# A minibinder interface with a bacterial DUF3303 protein

The target is a bacterial protein containing a DUF3303 domain. Its site spans helices, strands and loops, mixing aromatic and aliphatic side chains with charged ones.

Target sequence: MLFLIYWELNEETDALARLQAAEKLTAAELFPPQNVEVIRFDASPDLWGVTIVEANDVESIANVINSWRIACPGIFKSTKISPARPVQEAMASAAEMIKKLS

Starting minibinder, 81 residues: SRRRLWANLSAASIPLLFTFQQLMWRHRAEAAAAGGSGDLSDEEVLRRIESTPKDAEILRRAYEIVPEMARILRERAAARQ

Co-folded model of the target and the binder:
Amino acid sequence: MLFLIYWELNEETDALARLQAAEKLTAAELFPPQNVEVIRFDASPDLWGVTIVEANDVESIANVINSWRIACPGIFKSTKISPARPVQEAMASAAEMIKKLS
Amino acid sequence: SRRRLWANLSAASIPLLFTFQQLMWRHRAEAAAAGGSGDLSDEEVLRRIESTPKDAEILRRAYEIVPEMARILRERAAARQ
């Protein structure tokens, strides 16, 4: 299943604290997640970015995000997770529903 | 496999990405607040980072961490084959 992840870094979080969290999470085998395939990982010139993944469920993604928040409190100013589909598949599904409602 | 190895190496770069993103953003914000243009080139922003002792130290540590994380991830991938 495809998921869209919006993340925004907290500008008040110490950069060293994020680096130390990355080391801890890697040593603990919490990063990178084995059940999440990263398709894209894009950072804006501001403090936010978007990550697109394949995963079986939203809990796998929430666990990764929570592991970062535990290892580095305040790392994210905000996050958003949503399942997604290619727009062509969504349009085909909508067309089928319209037919059934006729 | 080769695609999974490349994905693991890309993951090891994420802490470096976060570090660069924040340091570059902060220097542009500071330049704008000082009455200059916040529209500095990447090269000029990097030069300012290198001229700021605390930032230069953070960046140096980031460059040490990426190869070590990549080494750990390679060893784990090999152990699971």
């Amino acid at each position: 299943m495809l998921f869209l992840i919006y993340w925004e870094l907290n500008e008040e979080t110490d950069a060293l604290a994020r680096l130390q969290a990355a080391e801890k999470l890697t040593a603990a085998e919490l990063f990178p997640p084995q059940n999440v395939e990263v398709i894209r990982f894009d950072a804006s010139p501001d403090l936010w970015g978007v990550t697109i993944v394949e995963a079986n469920d939203v809990e796998s993604i929430a666990n990764v995000i929570n592991s970062w928040r535990i290892a580095c409190p305040g790392i994210f100013k905000s996050t958003k997770i949503s399942p997604a589909r290619p727009v062509q598949e969504a349009m085909a599904s909508a067309a089928e529903m319209i037919k059934k409602l006729s | 496999s080769r695609r999974r190895l490349w994905a693991n190496l890309s993951a090891a770069s994420i802490p470096l990405l976060f570090t660069f993103q924040q340091l570059m953003w902060r220097h542009r914000a500071e330049a704008a607040a000082a009455g200059g243009s916040g529209d500095l080139s990447d090269e000029e922003v990097l030069r300012r980072i290198e001229s700021t002792p605390k930032d230069a130290e953070i960046l140096r540590r980031a460059y040490e961490i990426v190869p070590e994380m990549a080494r750990i991830l390679r060893e784990r991938a090999a152990a699971r084959q």

All structures and binding outcomes here come from computational prediction, not from measurement. Each variant is made from, and compared with, the current lead, meaning the best design so far. Substitutions are always in the binder, which meets the target mainly through helices 1 and 3.

## Helix 1 and the end of helix 3

What would you expect P15Y+Q21Y+W25A+R76Y to do to binding? Probably weaken it greatly, according to the prediction.

In the starting binder, P15 rests on target A22, Q21 hydrogen-bonds to the backbone of target S44, D46 and W48, W25 covers target E11, D46 and L47, and R76 forms a salt bridge with target E29. The variant cannot be placed reliably on the target, and no single substitution can be blamed.

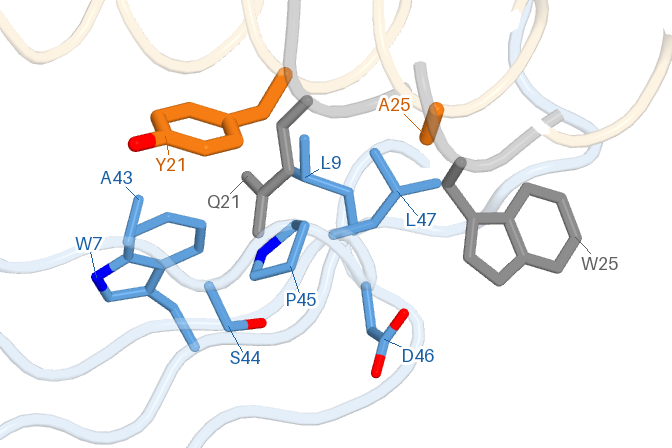
Q21Y+W25A near target W7, S44, D46 and L47, with old side chains gray, new ones orange and target residues blue. Each close-up shows one of several predicted models, with close polar atoms joined by dashes; some don't hold up in repeat predictions, and the text doesn't count them.

Before L73A goes on the order sheet, does it hurt binding? No, it is predicted to help, and this variant becomes the current lead.

Binder L73, in helix 3, touches target P32, whereas alanine makes no lasting contact. The binder shifts: its A11 moves from target F31 and P32 to V38, its P15 gains target F31 and W68, and its Q21 loses the bond to target S44. The benefit may come from this repositioning.

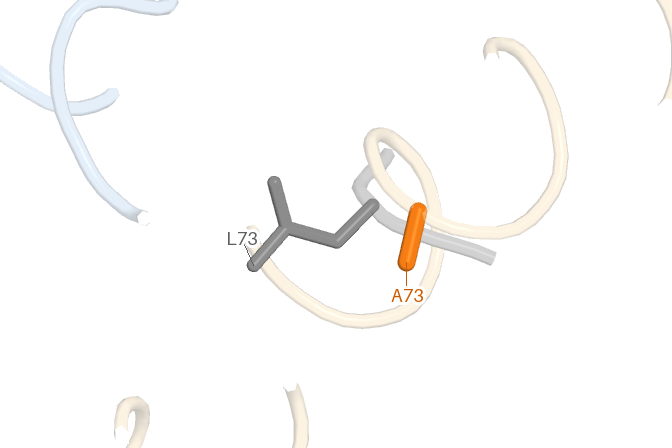
L73A, with the old binder laid onto the new pose and no target residue close enough to draw.

Does F18Q+Q22W leave binding better or worse than in the current lead? Far worse, as modelled.

Binder F18 sits among target W7, L9, F41, W68 and F76, while binder Q22 hydrogen-bonds to the backbone of target E11 and A15. No dependable arrangement emerges for the variant. Putting an amide in a hydrophobic pocket and a bulky ring at a polar contact could each be costly.

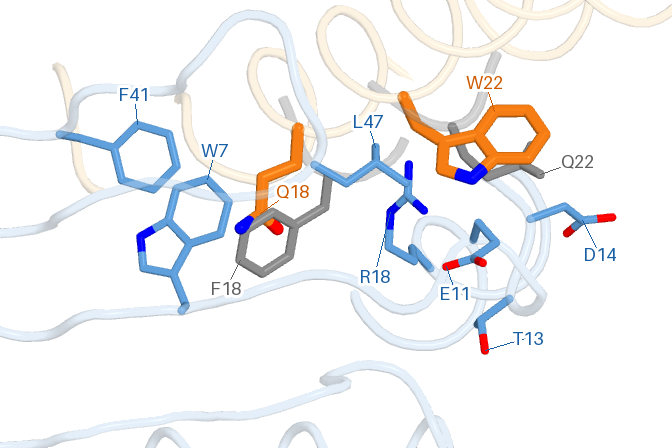
F18Q+Q22W near target W7, E11, T13, R18 and F41.

## Around target F31, F41 and L19

Should we worry about the effect of I14T+R61K? Yes, binding is predicted to worsen sharply.

Binder I14, in helix 1, lies against target F31 and F41. Binder R61, in helix 3, touches target L19 and pairs with target E23. The variant's placement is uncertain. Threonine's hydroxyl may suit the aromatic patch poorly, and lysine keeps the charge but has less reach; their effects are not separated.

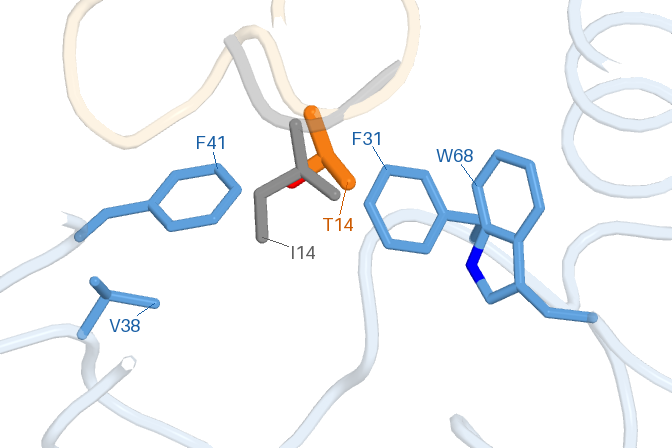
I14T beside target F31, V38, F41 and W68.

Is the interaction likely to be reinforced by I14Y? No, the prediction is that it is undermined.

Tyrosine keeps the contacts with target F31 and F41 and adds a hydrogen bond to target T51. However, binder F18 loses target F41, and binder A11 loses target V38. The larger ring plausibly disturbs neighboring packing by more than the new bond repays.

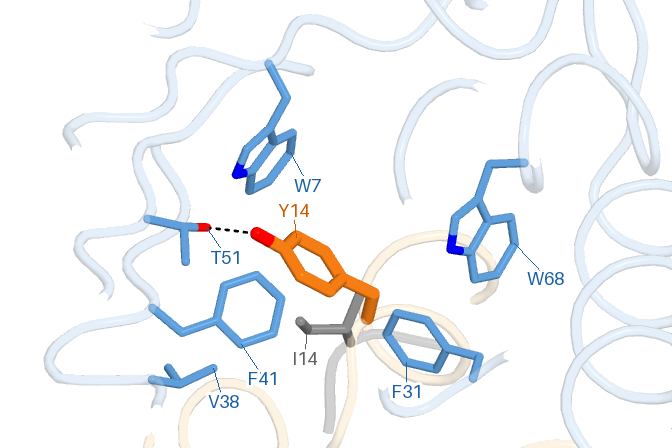
I14Y among target F31, F41, T51 and W68.

Could you say whether A62F is likely to hurt the interaction? Yes, it is expected to hurt badly.

Binder A62, in helix 3, only grazes target L19. Phenylalanine is chemically a reasonable partner for leucine, yet the variant has no trustworthy bound position. Perhaps the ring cannot be accommodated with the current lead's pose and neighboring side chains.

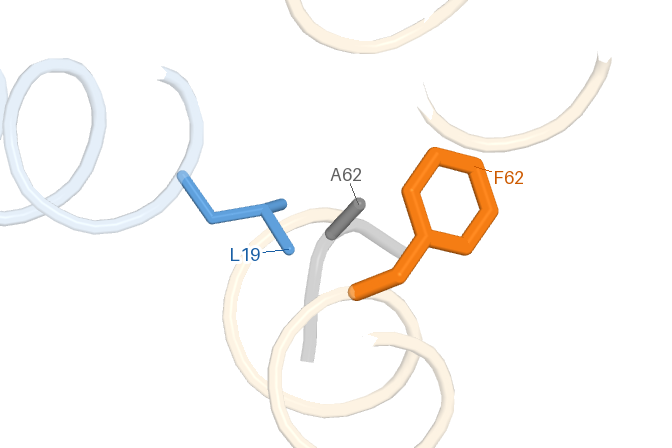
A62F beside target L19.

What, if anything, should P15A do to binding strength? Probably nothing: the computed result is about level, and the current lead stays.

Binder P15 contacts target A22, F31 and W68, while alanine meets target R18 and L19 in a shifted pose. Binder L5 and W6 gain contacts as binder A11 and L17 lose some. Alanine generally suits a helix better than proline, but here gains and losses seem to cancel.

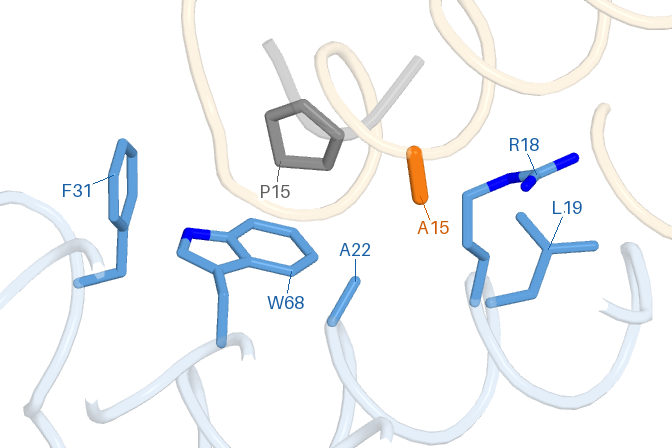
P15A near target R18, L19, A22, F31 and W68.

Before we order A7R+I14W, does it harm binding? Yes, predicted binding suffers.

Binder A7, in a loop, touches target E37 and V38, but arginine holds no stable contact despite the nearby acid. Tryptophan at binder position 14 keeps target F31 and F41 and reaches target T51 and V64. Binder F18 again loses target F41, as with tyrosine, which suggests crowding, although A7R may contribute to the decline.

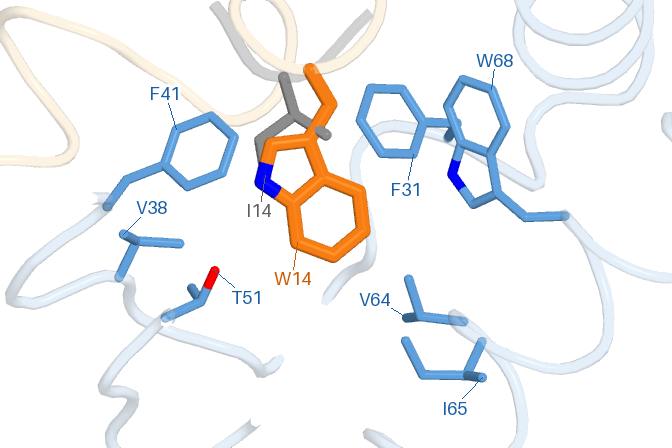
I14W among target F31, F41, T51 and V64.

Is binding better or worse with R61I than in the current lead? Much worse, by prediction.

Isoleucine cannot reproduce binder R61's salt bridge to target E23, and whether it still touches target L19 is unknown because the complex is poorly defined. The bridge may matter in this particular pose, or the branched side chain may fit the helix badly.

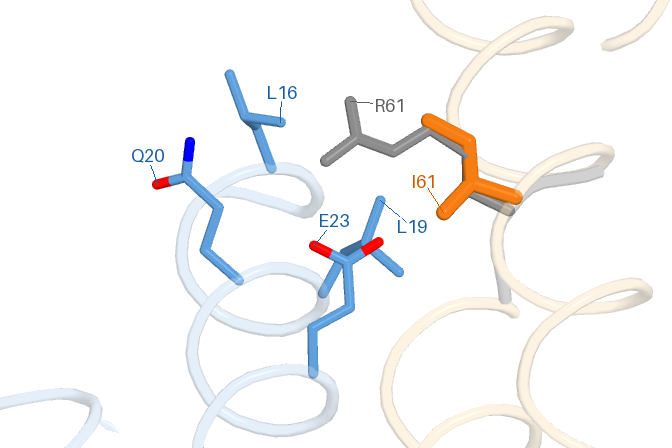
R61I laid onto the earlier design's pose, near target L16, L19, Q20 and E23.

## The target's helical face and adjoining loops

Is P15A+R61W+A62F+M69Q cause for concern? No, it is predicted to enhance binding, and all four substitutions pass into the current lead.

The pose shifts, and binder position 15 trades target A22, F31 and W68 for R18. Along binder helix 3, W61 meets target L16 instead of L19 and E23, F62 rests on target L19, and Q69 hydrogen-bonds to the backbone of target A22, replacing methionine's contacts with target F31 and P32. P15A alone is about neutral and A62F alone is very damaging, so the effect of a substitution evidently depends on its neighbors.

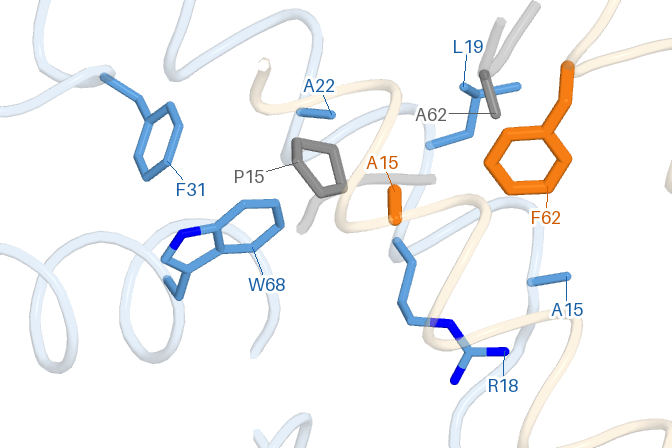
P15A+A62F near target R18, L19, A22, F31 and W68.

How would you expect W6E+A15G+F62N+I65D to affect binding? It is predicted to weaken it severely.

Binder W6 lies across target P33, V36, E37 and V38, and binder A15 touches target R18. Binder F62 and I65 cover target L19, with I65 also against target E23. The variant finds no reliable placement. Lost hydrophobic surface, acids near target acids and a helix-loosening glycine are all possible causes.

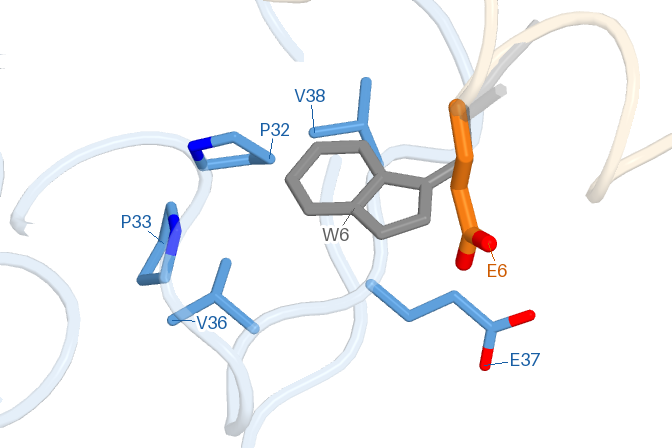
W6E beside target P33, V36, E37 and V38.

If I58V goes into the order, does binding suffer? No, it is essentially neutral in the prediction, and is not carried forward.

Binder I58, in helix 3, rests on target A15, which the shorter valine only brushes. Binder R76 also loses its hydrogen bond to the backbone of target T26. Neither contact appears decisive here.

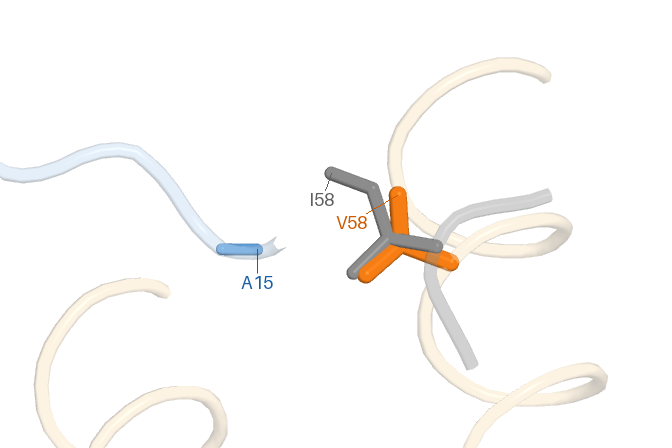
I58V beside target A15.

Does A11Y+R76K bind better or worse than the current lead? Far worse, as computed.

Binder A11 fits against target A22, F31 and W68, while binder R76 bonds to the backbone of target T26 and touches target A27. The variant's bound position is unresolved. Tyrosine may be too large for alanine's niche, though R76K cannot be excluded as a cause.

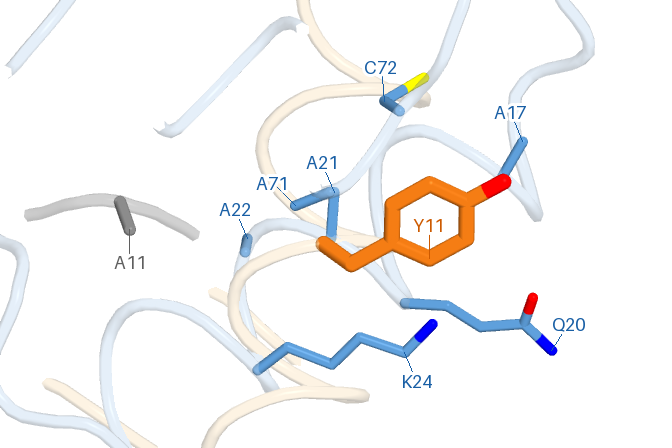
A11Y laid onto the earlier design's pose, near target A21, A22, K24 and A71.

Ought we to be worried about Q21W? Yes, predicted binding falls steeply.

Binder Q21 lies against target W7, A43 and L47 and hydrogen-bonds to the backbone of target S44, D46 and W48. With tryptophan, no credible complex forms. Glutamine's slim amide both donates and accepts hydrogen bonds, a role that a bulky indole probably cannot fill.

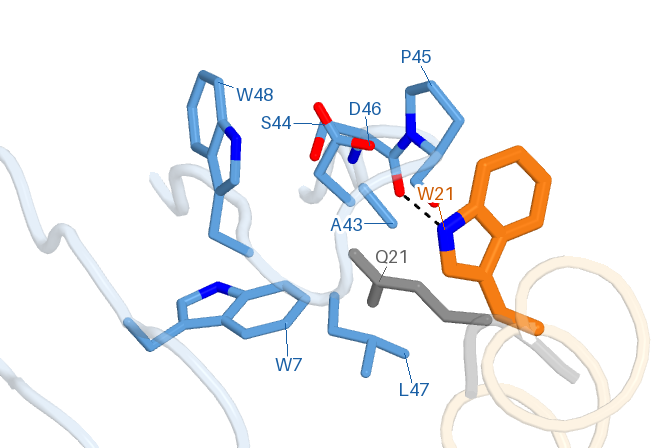
Q21W near target W7, S44, D46, L47 and W48.

## The aromatic patch and its rim

Is I14V+W61R likely to reinforce the interaction? Yes, it is modelled as stronger, and both substitutions enter the current lead.

Valine retains isoleucine's contacts with target F31, F41 and W68. Arginine only skims target L16 and L19, where tryptophan leans on L16, and binder I72 gains target T26. A compact hydrophobic residue may ease the fit at binder position 14, but the contacts do not clearly explain the gain or show which substitution supplies it.

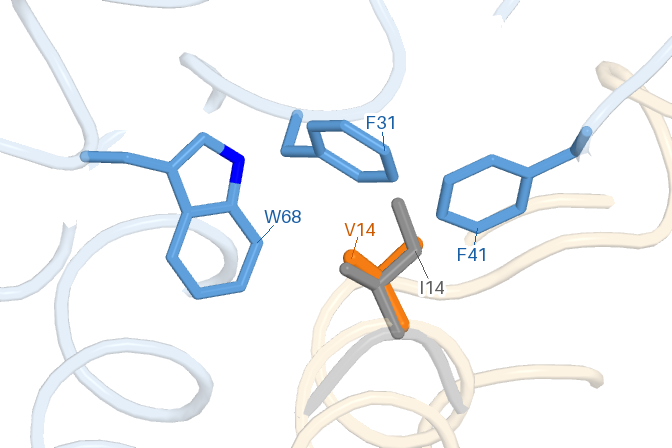
I14V against target F31, F41 and W68.

Could you tell whether Q22I+I65E is likely to hurt the interaction? No, it is expected to stay about the same, so the current lead stands.

Binder position 22 exchanges hydrogen bonds to target R18 and the backbone of target E11 and T13 for packing against target L9 and E11. Glutamate at binder position 65 keeps target L19 but approaches the like-charged target E23. New packing may offset the polar costs.

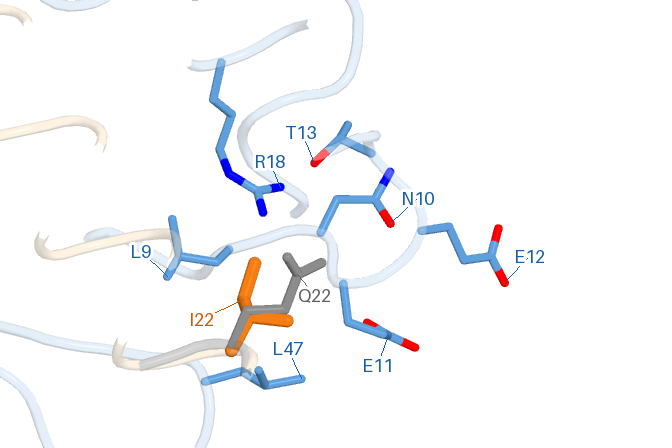
Q22I near target L9, E11, T13 and R18.

What do you expect from A15W? Much weaker binding is the prediction.

Binder A15 tucks against target R18 and W68, and the tryptophan variant cannot be positioned with confidence. Since proline and alanine both fit here, limited space is a plausible explanation.

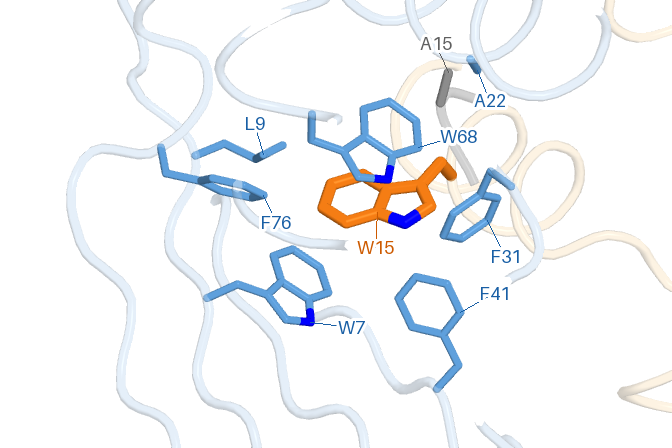
A15W among target W7, A22, F31, F41 and W68.

Before ordering A73L, should we expect it to hurt binding? No, it helps predicted binding, and the variant becomes the current lead.

Alanine has no persistent partner, whereas leucine restores contact with target P32, although binder L9 loses target F41. The opposite substitution helps in the starting design, so the value of this leucine seems to depend on the surrounding sequence and pose.

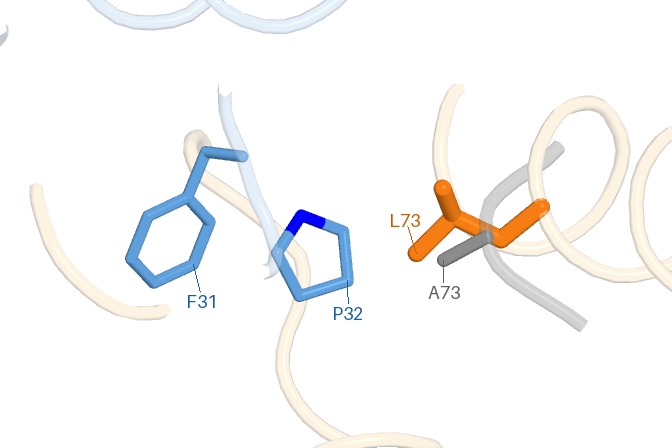
A73L beside target F31 and P32.

## The whole interface

The best design overall is this A73L variant, predicted to bind far better than the start. It differs from the start by I14V+P15A+A62F+M69Q, with binder R61 and L73 back to their original identities.

Final sequence: SRRRLWANLSAASVALLFTFQQLMWRHRAEAAAAGGSGDLSDEEVLRRIESTPKDAEILRRFYEIVPEQARILRERAAARQ

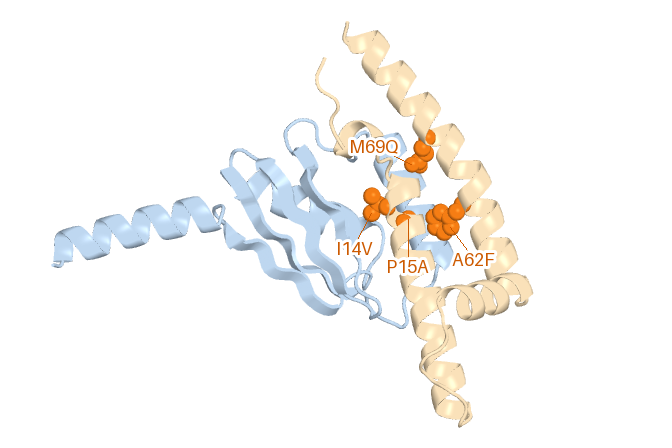
The final complex, with the target pale blue, the binder pale orange and side chains that differ from the start as orange spheres.

The predictions favor a binder whose helix 1 fits the target's aromatic patch closely: small residues at 11 and 15, a compact hydrophobic one at 14, and F18 against target W7, L9, F41 and F76. Beside these, they favor binder Q21 for hydrogen bonds to the target backbone. Binder W6 and W25 cover the flanks, although they, like A11 and F18, are tested only in combinations.

On helix 3, the favored arrangement has binder F62 on target L19, Q69 bonding to target A22 and T26, and L73 on target P32, with F62 and L73 both dependent on context. Binder positions 22, 58 and 65 appear more tolerant. The predictions argue against large aromatics at binder positions 14, 15 and 21, and probably 11, against isoleucine at 61 in the setting tested, and, less certainly, against polar replacements at 14 and 18.